# Reading a minibinder interface on a putative pre-16S rRNA nuclease

The surface covered by the binder combines helices, strands and loops, and mixes hydrophobic side chains with charged ones. It belongs to a putative pre-16S rRNA nuclease from Actinomycetes, and the binder is a helical protein of 71 residues. All structures and outcomes here are computed, and none has been tested by experiment.

Target sequence: MNEEQSGPAATQWRRGRRLGVDLGKARVGVAVCDPDGILATPVATVRRDMRTSGEDIPSDIREIGEIAGEYDVVEIVVGLPVTLSGEEGPAAEHTRNWVRRFADHVSPVPVTLTDERLTTAVATRALNASGVRGKRKRSIVDQAAAVEILQNWLDHRRR

Starting binder: QSIVEILEEAARSGNVEELFEALMELYEKVSDREVRNKIEFILFLYEEGRTEKAIYFAKKLIESLKREQRQ

Here is the predicted structure of the unmutated complex.
Amino acid sequence: MNEEQSGPAATQWRRGRRLGVDLGKARVGVAVCDPDGILATPVATVRRDMRTSGEDIPSDIREIGEIAGEYDVVEIVVGLPVTLSGEEGPAAEHTRNWVRRFADHVSPVPVTLTDERLTTAVATRALNASGVRGKRKRSIVDQAAAVEILQNWLDHRRR
Amino acid sequence: QSIVEILEEAARSGNVEELFEALMELYEKVSDREVRNKIEFILFLYEEGRTEKAIYFAKKLIESLKREQRQ
């Protein structure tokens, strides 16, 4: 699937922060960008709410909506997990169902699904001199996919 | 010489090690939470061995910092 084919027309780009969302099994990673759409940054990790149904708003949807409001975002991008061949499975279906409820909650802020096939080459050895420590490192690990999803979206949108 | 200029010189020289050393120095000196978060992600990528991606994000950080200075 080509992400450029699913994006809106380039002439409608509006300045403002965007939120990137990676819907995991137990946790949701959240990233935000600057108003000029240059750089995505990790923001938060939110626990999934698999228990709430009916009229109540799931806690993960509520918390992410609060973050979107805090940053006054103009658009939210959610990763759609597909296989390397582009096939959708149960994870993609769960994502689409979750996004339907989420989009209703954050309306009128648009919510866009983007293909997150990441063919990242495994790089070399980690550098010992890293300044990242302990608990913060775990937080960054949880949020890394959201940052990459948003950054890829930003890069393709600005072309 | 500003920190942004130091980062730009490191990126221009093509010396990846110098670039990440400059980022680590910036990280130790800066108190701005958003800037620290950006550097932490870049250093995380480099530590994981994703050097090309870390360089990519470092260049984006430099671009972002330059936009803020002009405004």

Each design is made from, and compared with, the best one so far, called the template. Replacements are always in the binder, and target residues are marked as such.

## Design 1

The starting binder has no reliable pose, so its contacts are unknown. What does Glu40→Ile + Phe44→Leu + Phe57→Tyr do, with the first two in helix 3 and the last in helix 4?

The result is a poorer predicted binder. It still lacks a dependable pose, so contacts cannot explain the decline.

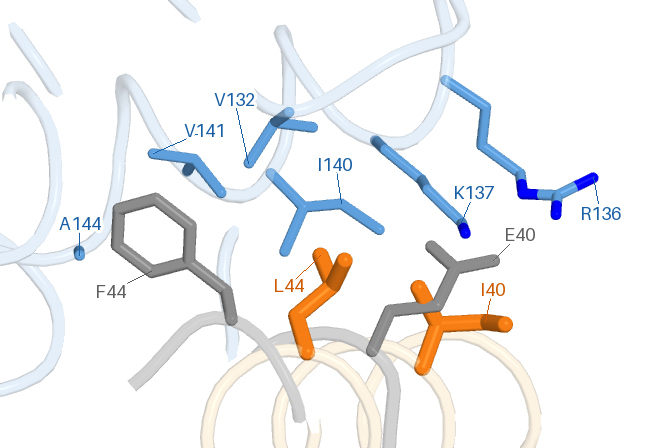
Phe44→Leu and Glu40→Ile near target Arg136, Ile140 and Val141, with old side chains gray, new ones orange and target residues blue. The close-ups each come from a single predicted structure, whose polar contacts are dashed; the text follows the consensus of the predictions, so the two can differ.

## Design 2

How does Met24→Tyr + Leu43→Tyr + Phe44→Val fare, changing helices 2 and 3 where no contacts are established?

The set is predicted to be damaging. Placement stays uncertain, and no single replacement can be blamed.

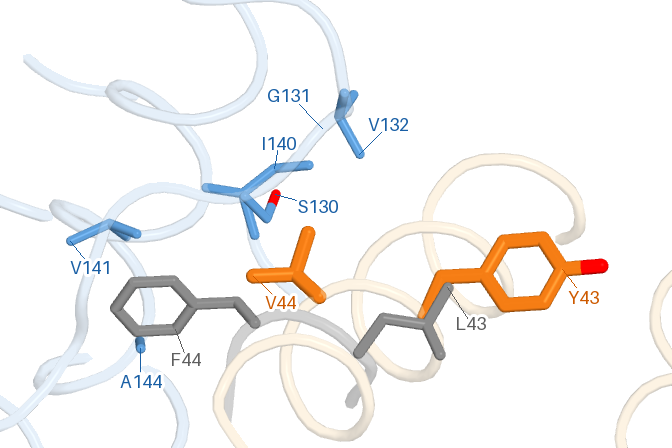
Phe44→Val and Leu43→Tyr near target Val132, Ile140 and Val141.

## Design 3

With the template's contacts still unknown, what follows from Arg33→Ile + Phe44→Arg + Phe57→Met in helices 3 and 4?

The modelled interaction gets weaker. Two aromatic rings go and a positive charge moves, but there is no trustworthy pose to show which matters.

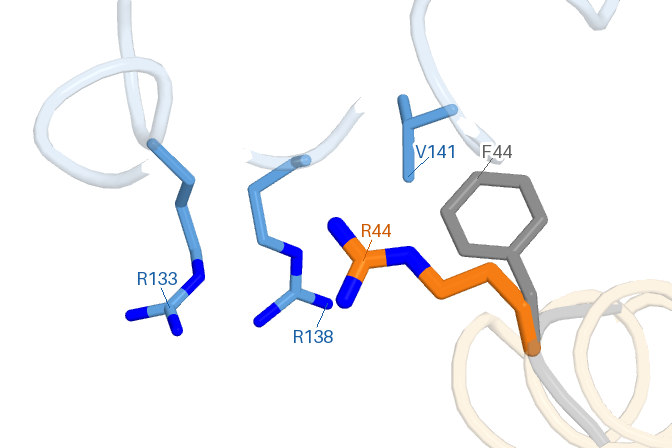
Phe44→Arg near target Arg133, Arg138 and Val141, with the old binder laid onto the new pose.

## Design 4

Glu40→Arg + Phe57→Ala + Arg67→Asp reverses two charges and removes a ring, all at positions without known partners. What is the effect?

This design is expected to be a weaker binder. It too finds no settled pose, leaving the cause open.

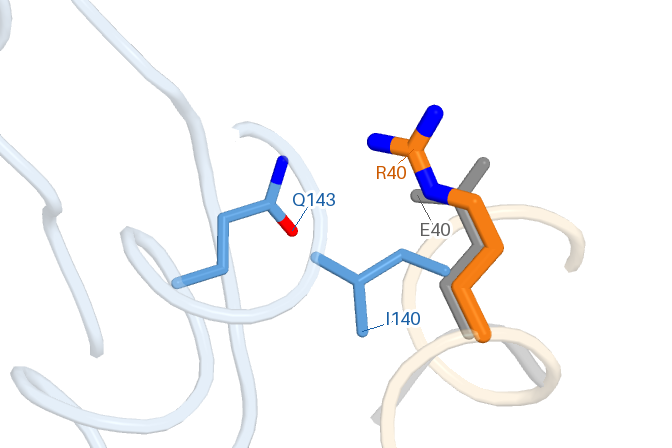
Glu40→Arg near target Ile140 and Gln143, with the old binder laid onto the new pose.

## Design 5

Glu48→Met + Arg67→Val makes two charged positions hydrophobic, in helices 3 and 4. Neither has a known partner. How does it fare?

It is a better predicted binder and becomes the template. A credible pose appears, with Val67 against target Ile38 and Met48 making no consistent contact. Valine plausibly suits that nonpolar neighbour, though the two replacements share the credit.

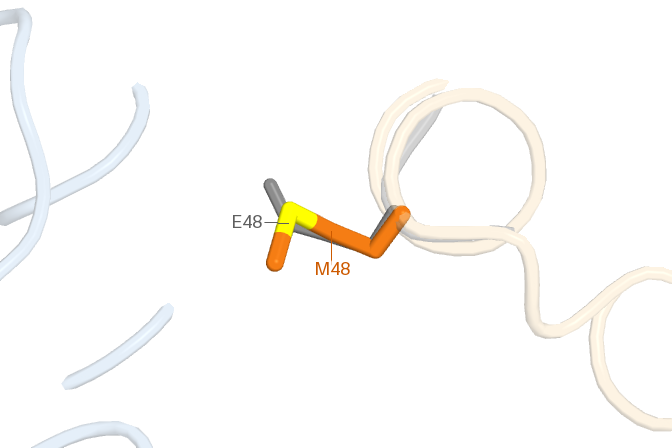
Glu48→Met, with the old binder laid onto the new pose and no target residue close enough to draw.

## Design 6

In helix 4, Tyr56 rests against target Gln151 and hydrogen-bonds to target Asp155, while Ser64 touches target Ile38. What does Tyr56→Arg + Ser64→Asp do?

The modelled interaction gets much weaker, and the pose becomes unreliable. Losing the ring may cost packing, and a carboxylate beside isoleucine may be costly to bury.

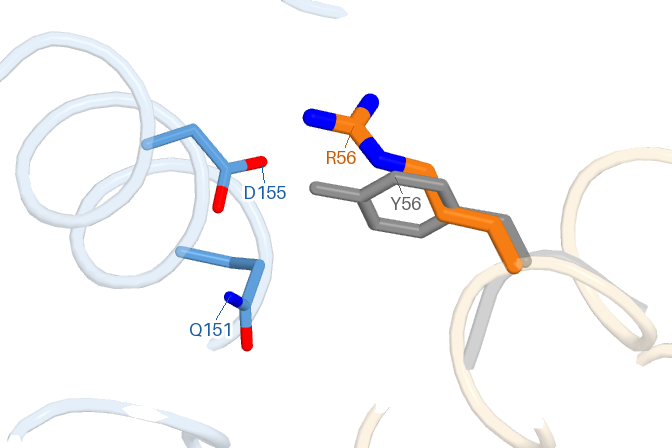
Tyr56→Arg near target Gln151 and Asp155, with the variant laid onto the earlier design's pose.

## Design 7

Glu34 in helix 3 forms a salt bridge with target Arg17. Lys60 in helix 4 forms one with target Asp155 and lies against target Leu39. What comes of Glu34→Tyr + Lys60→Met?

The pair is predicted to be severely damaging, and no dependable pose remains. Methionine keeps a long nonpolar chain but cannot pair with aspartate, which may contribute, although the tyrosine could also be responsible.

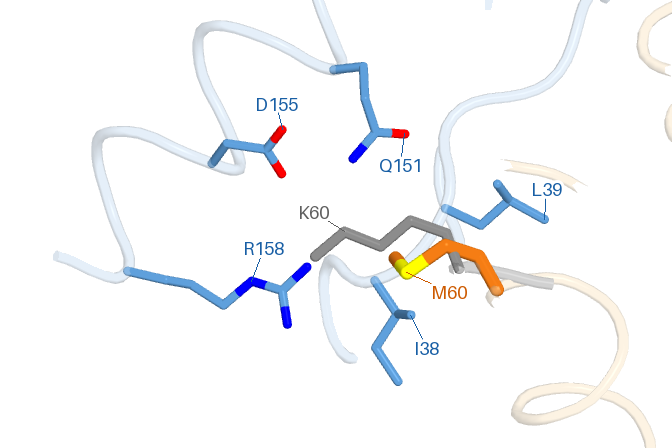
Lys60→Met near target Leu39, Gln151 and Asp155.

## Design 8

Phe44 in helix 3 touches target Ile140 and Val141. What happens with Phe44→Val alone?

This is a far better predicted binder and the new template. Val44 keeps only the contact with target Ile140, but binder Asn37 gains a hydrogen bond to target Arg136, and binder Glu40 gains packing and a salt bridge with that arginine. The smaller side chain probably lets the helix settle more favorably. Design 2 also contained this valine, but with other replacements and on a different template.

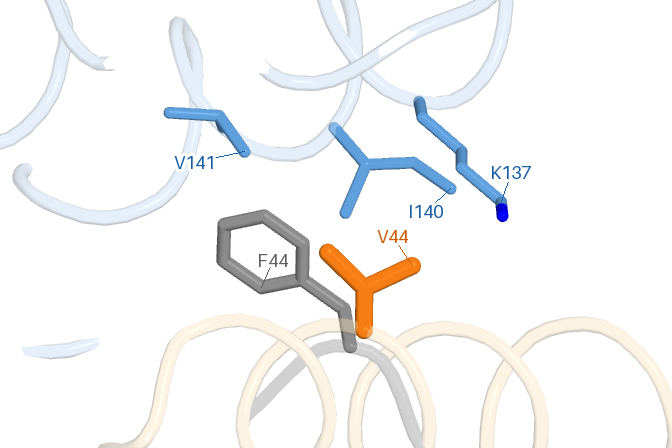
Phe44→Val near target Lys137, Ile140 and Val141.

## Design 9

Glu40 lies against target Arg136 and Ile140 and pairs with the arginine's charge. How does Glu40→Trp compare?

The modelled interaction gets weaker. Tryptophan touches both residues, but the salt bridge goes, as does binder Asn37's hydrogen bond to target Arg136. New contacts from binder Met48 to target Leu127 and binder Val67 to target Asp36 apparently cannot compensate.

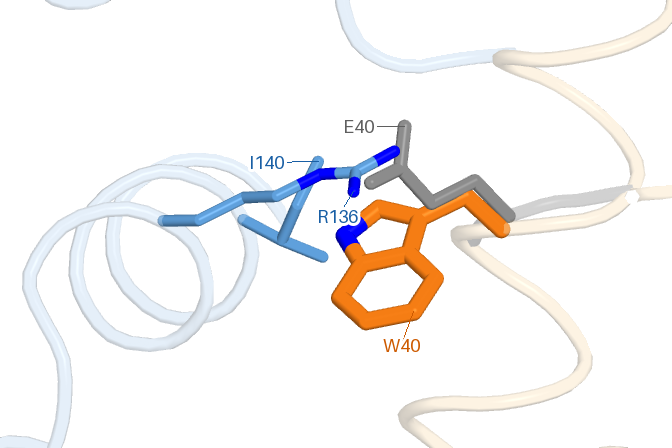
Glu40→Trp beside target Arg136 and Ile140.

## Design 10

Phe57 in helix 4 sits against target Leu39, Val147 and Gln151. What does the added hydroxyl of Phe57→Tyr do?

It is predicted to be advantageous and is carried forward. The ring keeps its neighbours, and binder Val67 now reaches target Asp36. A hydroxyl may suit this partly polar patch, but the contacts do not clearly explain the gain.

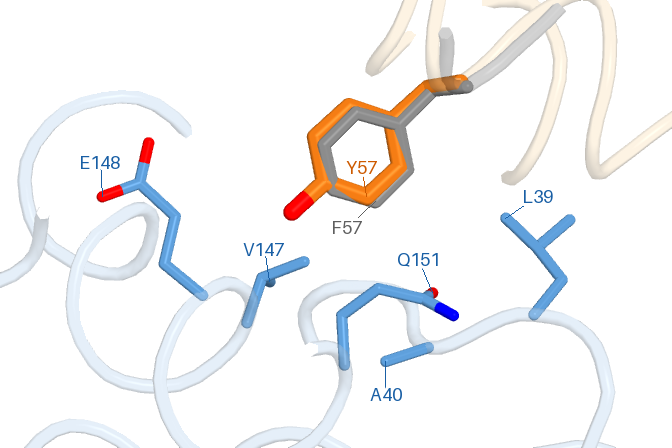
Phe57→Tyr among target Leu39, Val147, Glu148 and Gln151.

## Design 11

Glu34 pairs with target Arg17, while Glu40 pairs with target Arg136 and packs against it and target Ile140. What follows from Glu34→His + Glu40→Asp?

The design is expected to be a much weaker binder. His34 loses its salt bridge and only grazes target Tyr71. Asp40 keeps its bridge and touches target Ile140 but no longer packs against the arginine, and binder Val67 leaves target Asp36. Loosening helix 3 at two points may explain the large drop.

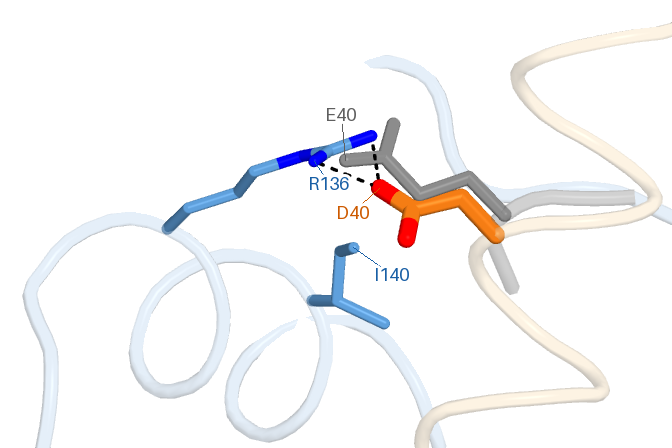
Glu40→Asp beside target Arg136 and Ile140.

## Design 12

What does Glu40→Asp do by itself, shortening the side chain that meets target Arg136 and Ile140?

It gives a poorer predicted binder. The salt bridge survives without the packing. Binder Met48, Lys53 and Val67 also lose contacts with target Val141, Thr120 and Asp36, respectively. The shorter acid may have to shift the binder to reach its partner.

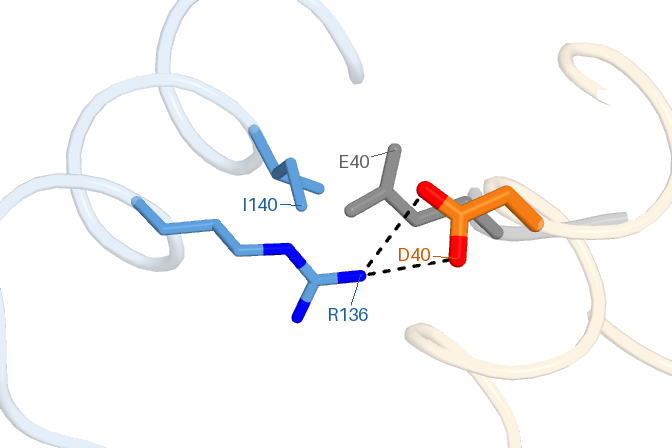
Glu40→Asp alone, with target Arg136 and Ile140.

## Design 13

Ala22 in helix 2 has no regular target contact, Glu40 meets target Arg136 and Ile140, and Glu63 in helix 4 touches target Ile38. How does Ala22→Phe + Glu40→Asp + Glu63→Gln fare?

The combination is predicted to be damaging. Phe22 finds no partner, and Asp40 and Gln63 keep the old contacts, so these offer no explanation. Aspartate is a suspect because it was unfavorable alone.

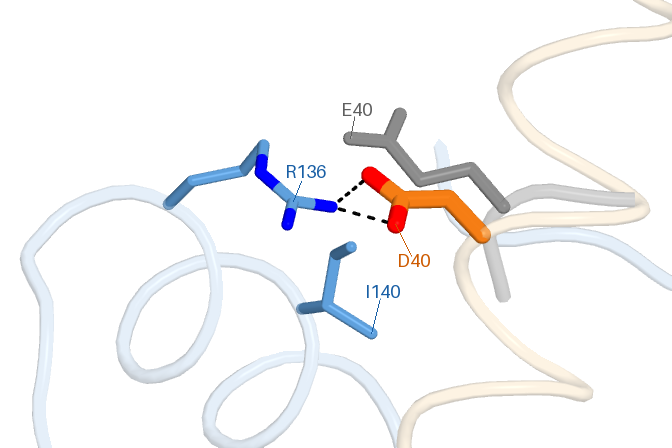
Glu40→Asp next to target Arg136 and Ile140.

## Design 14

Glu47 in helix 3 pairs with target Lys137, Glu63 touches target Ile38, and the terminal Gln71 hydrogen-bonds to target Arg15 and Asp36. What does Glu47→Met + Glu63→Gln + Gln71→Arg do?

The modelled interaction gets far weaker, with no reliable pose. Methionine cannot form the salt bridge, and the new arginine may repel target Arg15, but neither effect is isolated.

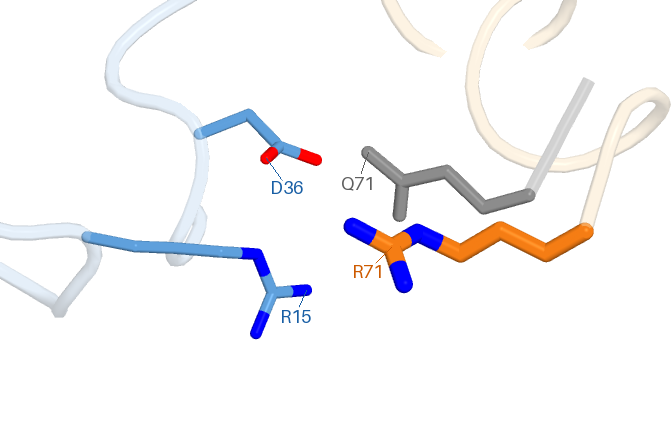
Gln71→Arg near target Arg15 and Asp36.

## Design 15

Glu34 still forms its salt bridge with target Arg17. What is the effect of Glu34→His alone?

The result is expected to be a weaker binder. His34 finds no lasting partner, binder Lys53 loses its hydrogen bond to target Thr120, and binder Val67 leaves target Asp36. On this template, histidine seems to surrender a charge pair for nothing in return.

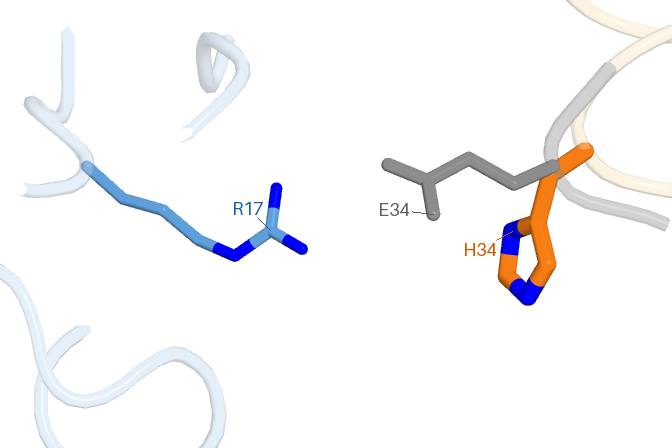
Glu34→His near target Arg17.

## Design 16

Loop residue Arg50 pairs with target Glu148. In helix 4, Lys53 touches and hydrogen-bonds to target Thr120, and Tyr57 meets target Leu39, Val147 and Gln151. What comes of Arg50→His + Lys53→His + Tyr57→Phe?

This is a much poorer predicted binder. His50 loses contact, His53 touches target Thr120 and hydrogen-bonds to target Glu148, and Phe57 adds that glutamate to its neighbours. Removing positive charge near an acid probably hurts, and the phenylalanine undoes the change favored in design 10.

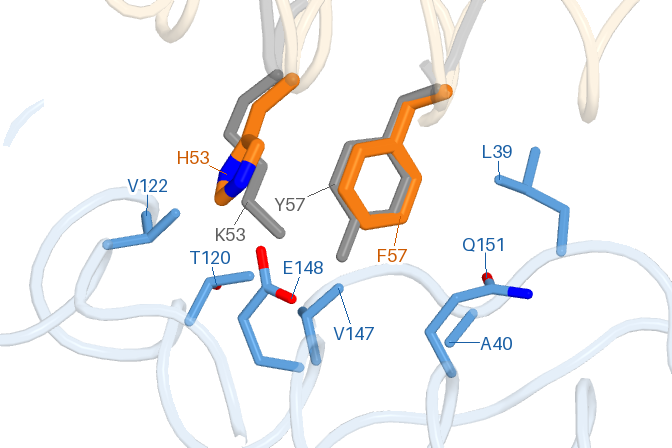
Tyr57→Phe and Lys53→His near target Thr120, Val147, Glu148 and Gln151.

## Design 17

Glu18 in helix 2 has no steady partner, Tyr56 meets target Gln151 and hydrogen-bonds to target Asp155, and Ser64 touches target Ile38. How does Glu18→Lys + Tyr56→Phe + Ser64→Ala compare?

The modelled interaction gets stronger, and this becomes the template. Lys18 makes no regular contact, while Phe56 and Ala64 keep their packing. The hydrogen bond to target Asp155 and binder Arg50's salt bridge to target Glu148 both go, so neither appears essential. Alanine favors helices and may suit isoleucine better than serine does, but its share of the gain is unknown.

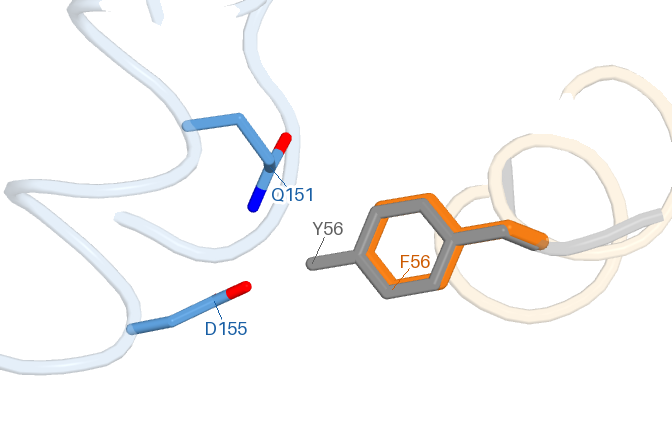
Tyr56→Phe near target Gln151 and Asp155.

## Design 18

Glu34 pairs with target Arg17, Lys38 in helix 3 lies against target Leu39 and Thr41, and Lys59 in helix 4 has no consistent contact. What does Glu34→His + Lys38→Gly + Lys59→Gly do?

The design is expected to be a stronger binder and takes over as the template. His34 now nestles against target Val32, Cys33, Asp34 and Thr41, hydrogen-bonding to that threonine and to the backbone of target Asp34 and Leu39. Gly38 only brushes the lysine's former neighbours, and Gly59 has no partner. Binder Asn37 gains a hydrogen bond to the backbone of target Pro42, while binder Tyr57 leaves target Leu39.

Histidine alone was unfavorable in design 15, so its value seems to depend on context. Removing the Lys38 side chain, one helical turn away, may make room for it, although no design isolates that effect.

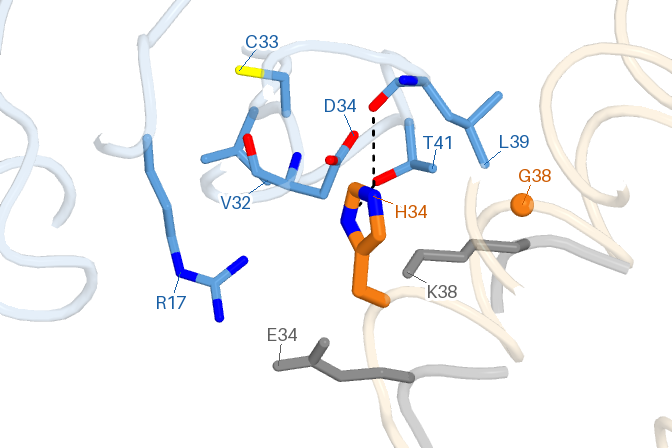
Glu34→His and Lys38→Gly near target Arg17, Val32, Asp34, Leu39 and Thr41.

## Design 19

Glu63 lies against target Ile38. What happens with Glu63→Phe?

The replacement is predicted to be tolerated, with about the same outcome, and the template stays. Phenylalanine touches the same isoleucine, suggesting that this position needs no charge and gains little from a ring.

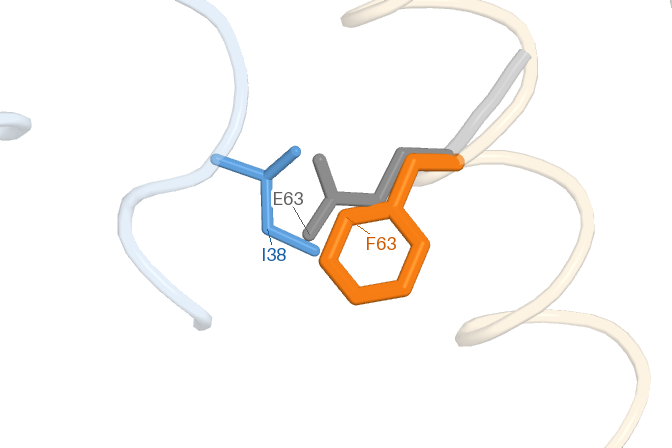
Glu63→Phe beside target Ile38.

## The best design

Design 18 is the best overall, a far better predicted binder than the start, with a confidently modelled interface. It carries the replacements from designs 5, 8, 10, 17 and 18.

Final sequence: QSIVEILEEAARSGNVEKLFEALMELYEKVSDRHVRNGIEFILVLYEMGRTEKAIFYAGKLIEALKVEQRQ

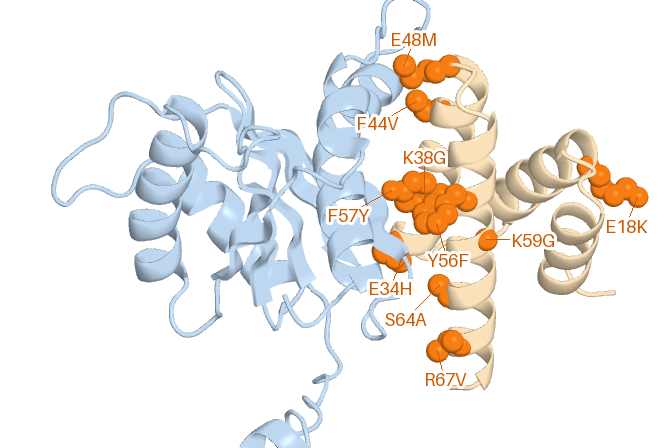
The final complex, with the target pale blue, the binder pale orange and side chains that differ from the start as orange spheres.

## What the predictions favor on this target

Along binder helix 3, the predictions favor a compact valine at 44 against target Ile140, flanked by hydrophobic Phe41 and Met48. Phe41, never varied, covers target Pro42, Ile140, Ala144 and Val147, while Met48 meets target Leu127, Val132 and Val141. Glutamates at 40 and 47 pair with target Arg136 and Lys137, and Asn37 supplies hydrogen bonds. Histidine at 34 is favored only in the design that also has glycines at 38 and 59.

Along helix 4, the favored design has aromatic rings at 56 and 57 against target Gln151, with Tyr57 also hydrogen-bonding to target Glu148. Lysines at 53 and 60 pair with target Glu148 and Asp155. Nonpolar Leu61 meets target Leu39, small Ala64 and Val67 meet target Ile38, and Gln71 bonds to target Arg15 and Asp36. Position 63 accepts glutamate or phenylalanine.

The clearest things to avoid are phenylalanine at 44 or 57, aspartate or tryptophan at 40, and histidine at 34 without its accompanying changes. With less certainty, because the replacements came in groups, the predictions also disfavor removing the charges at 47, 53 and 60, or adding charge at 56, 64 and 71.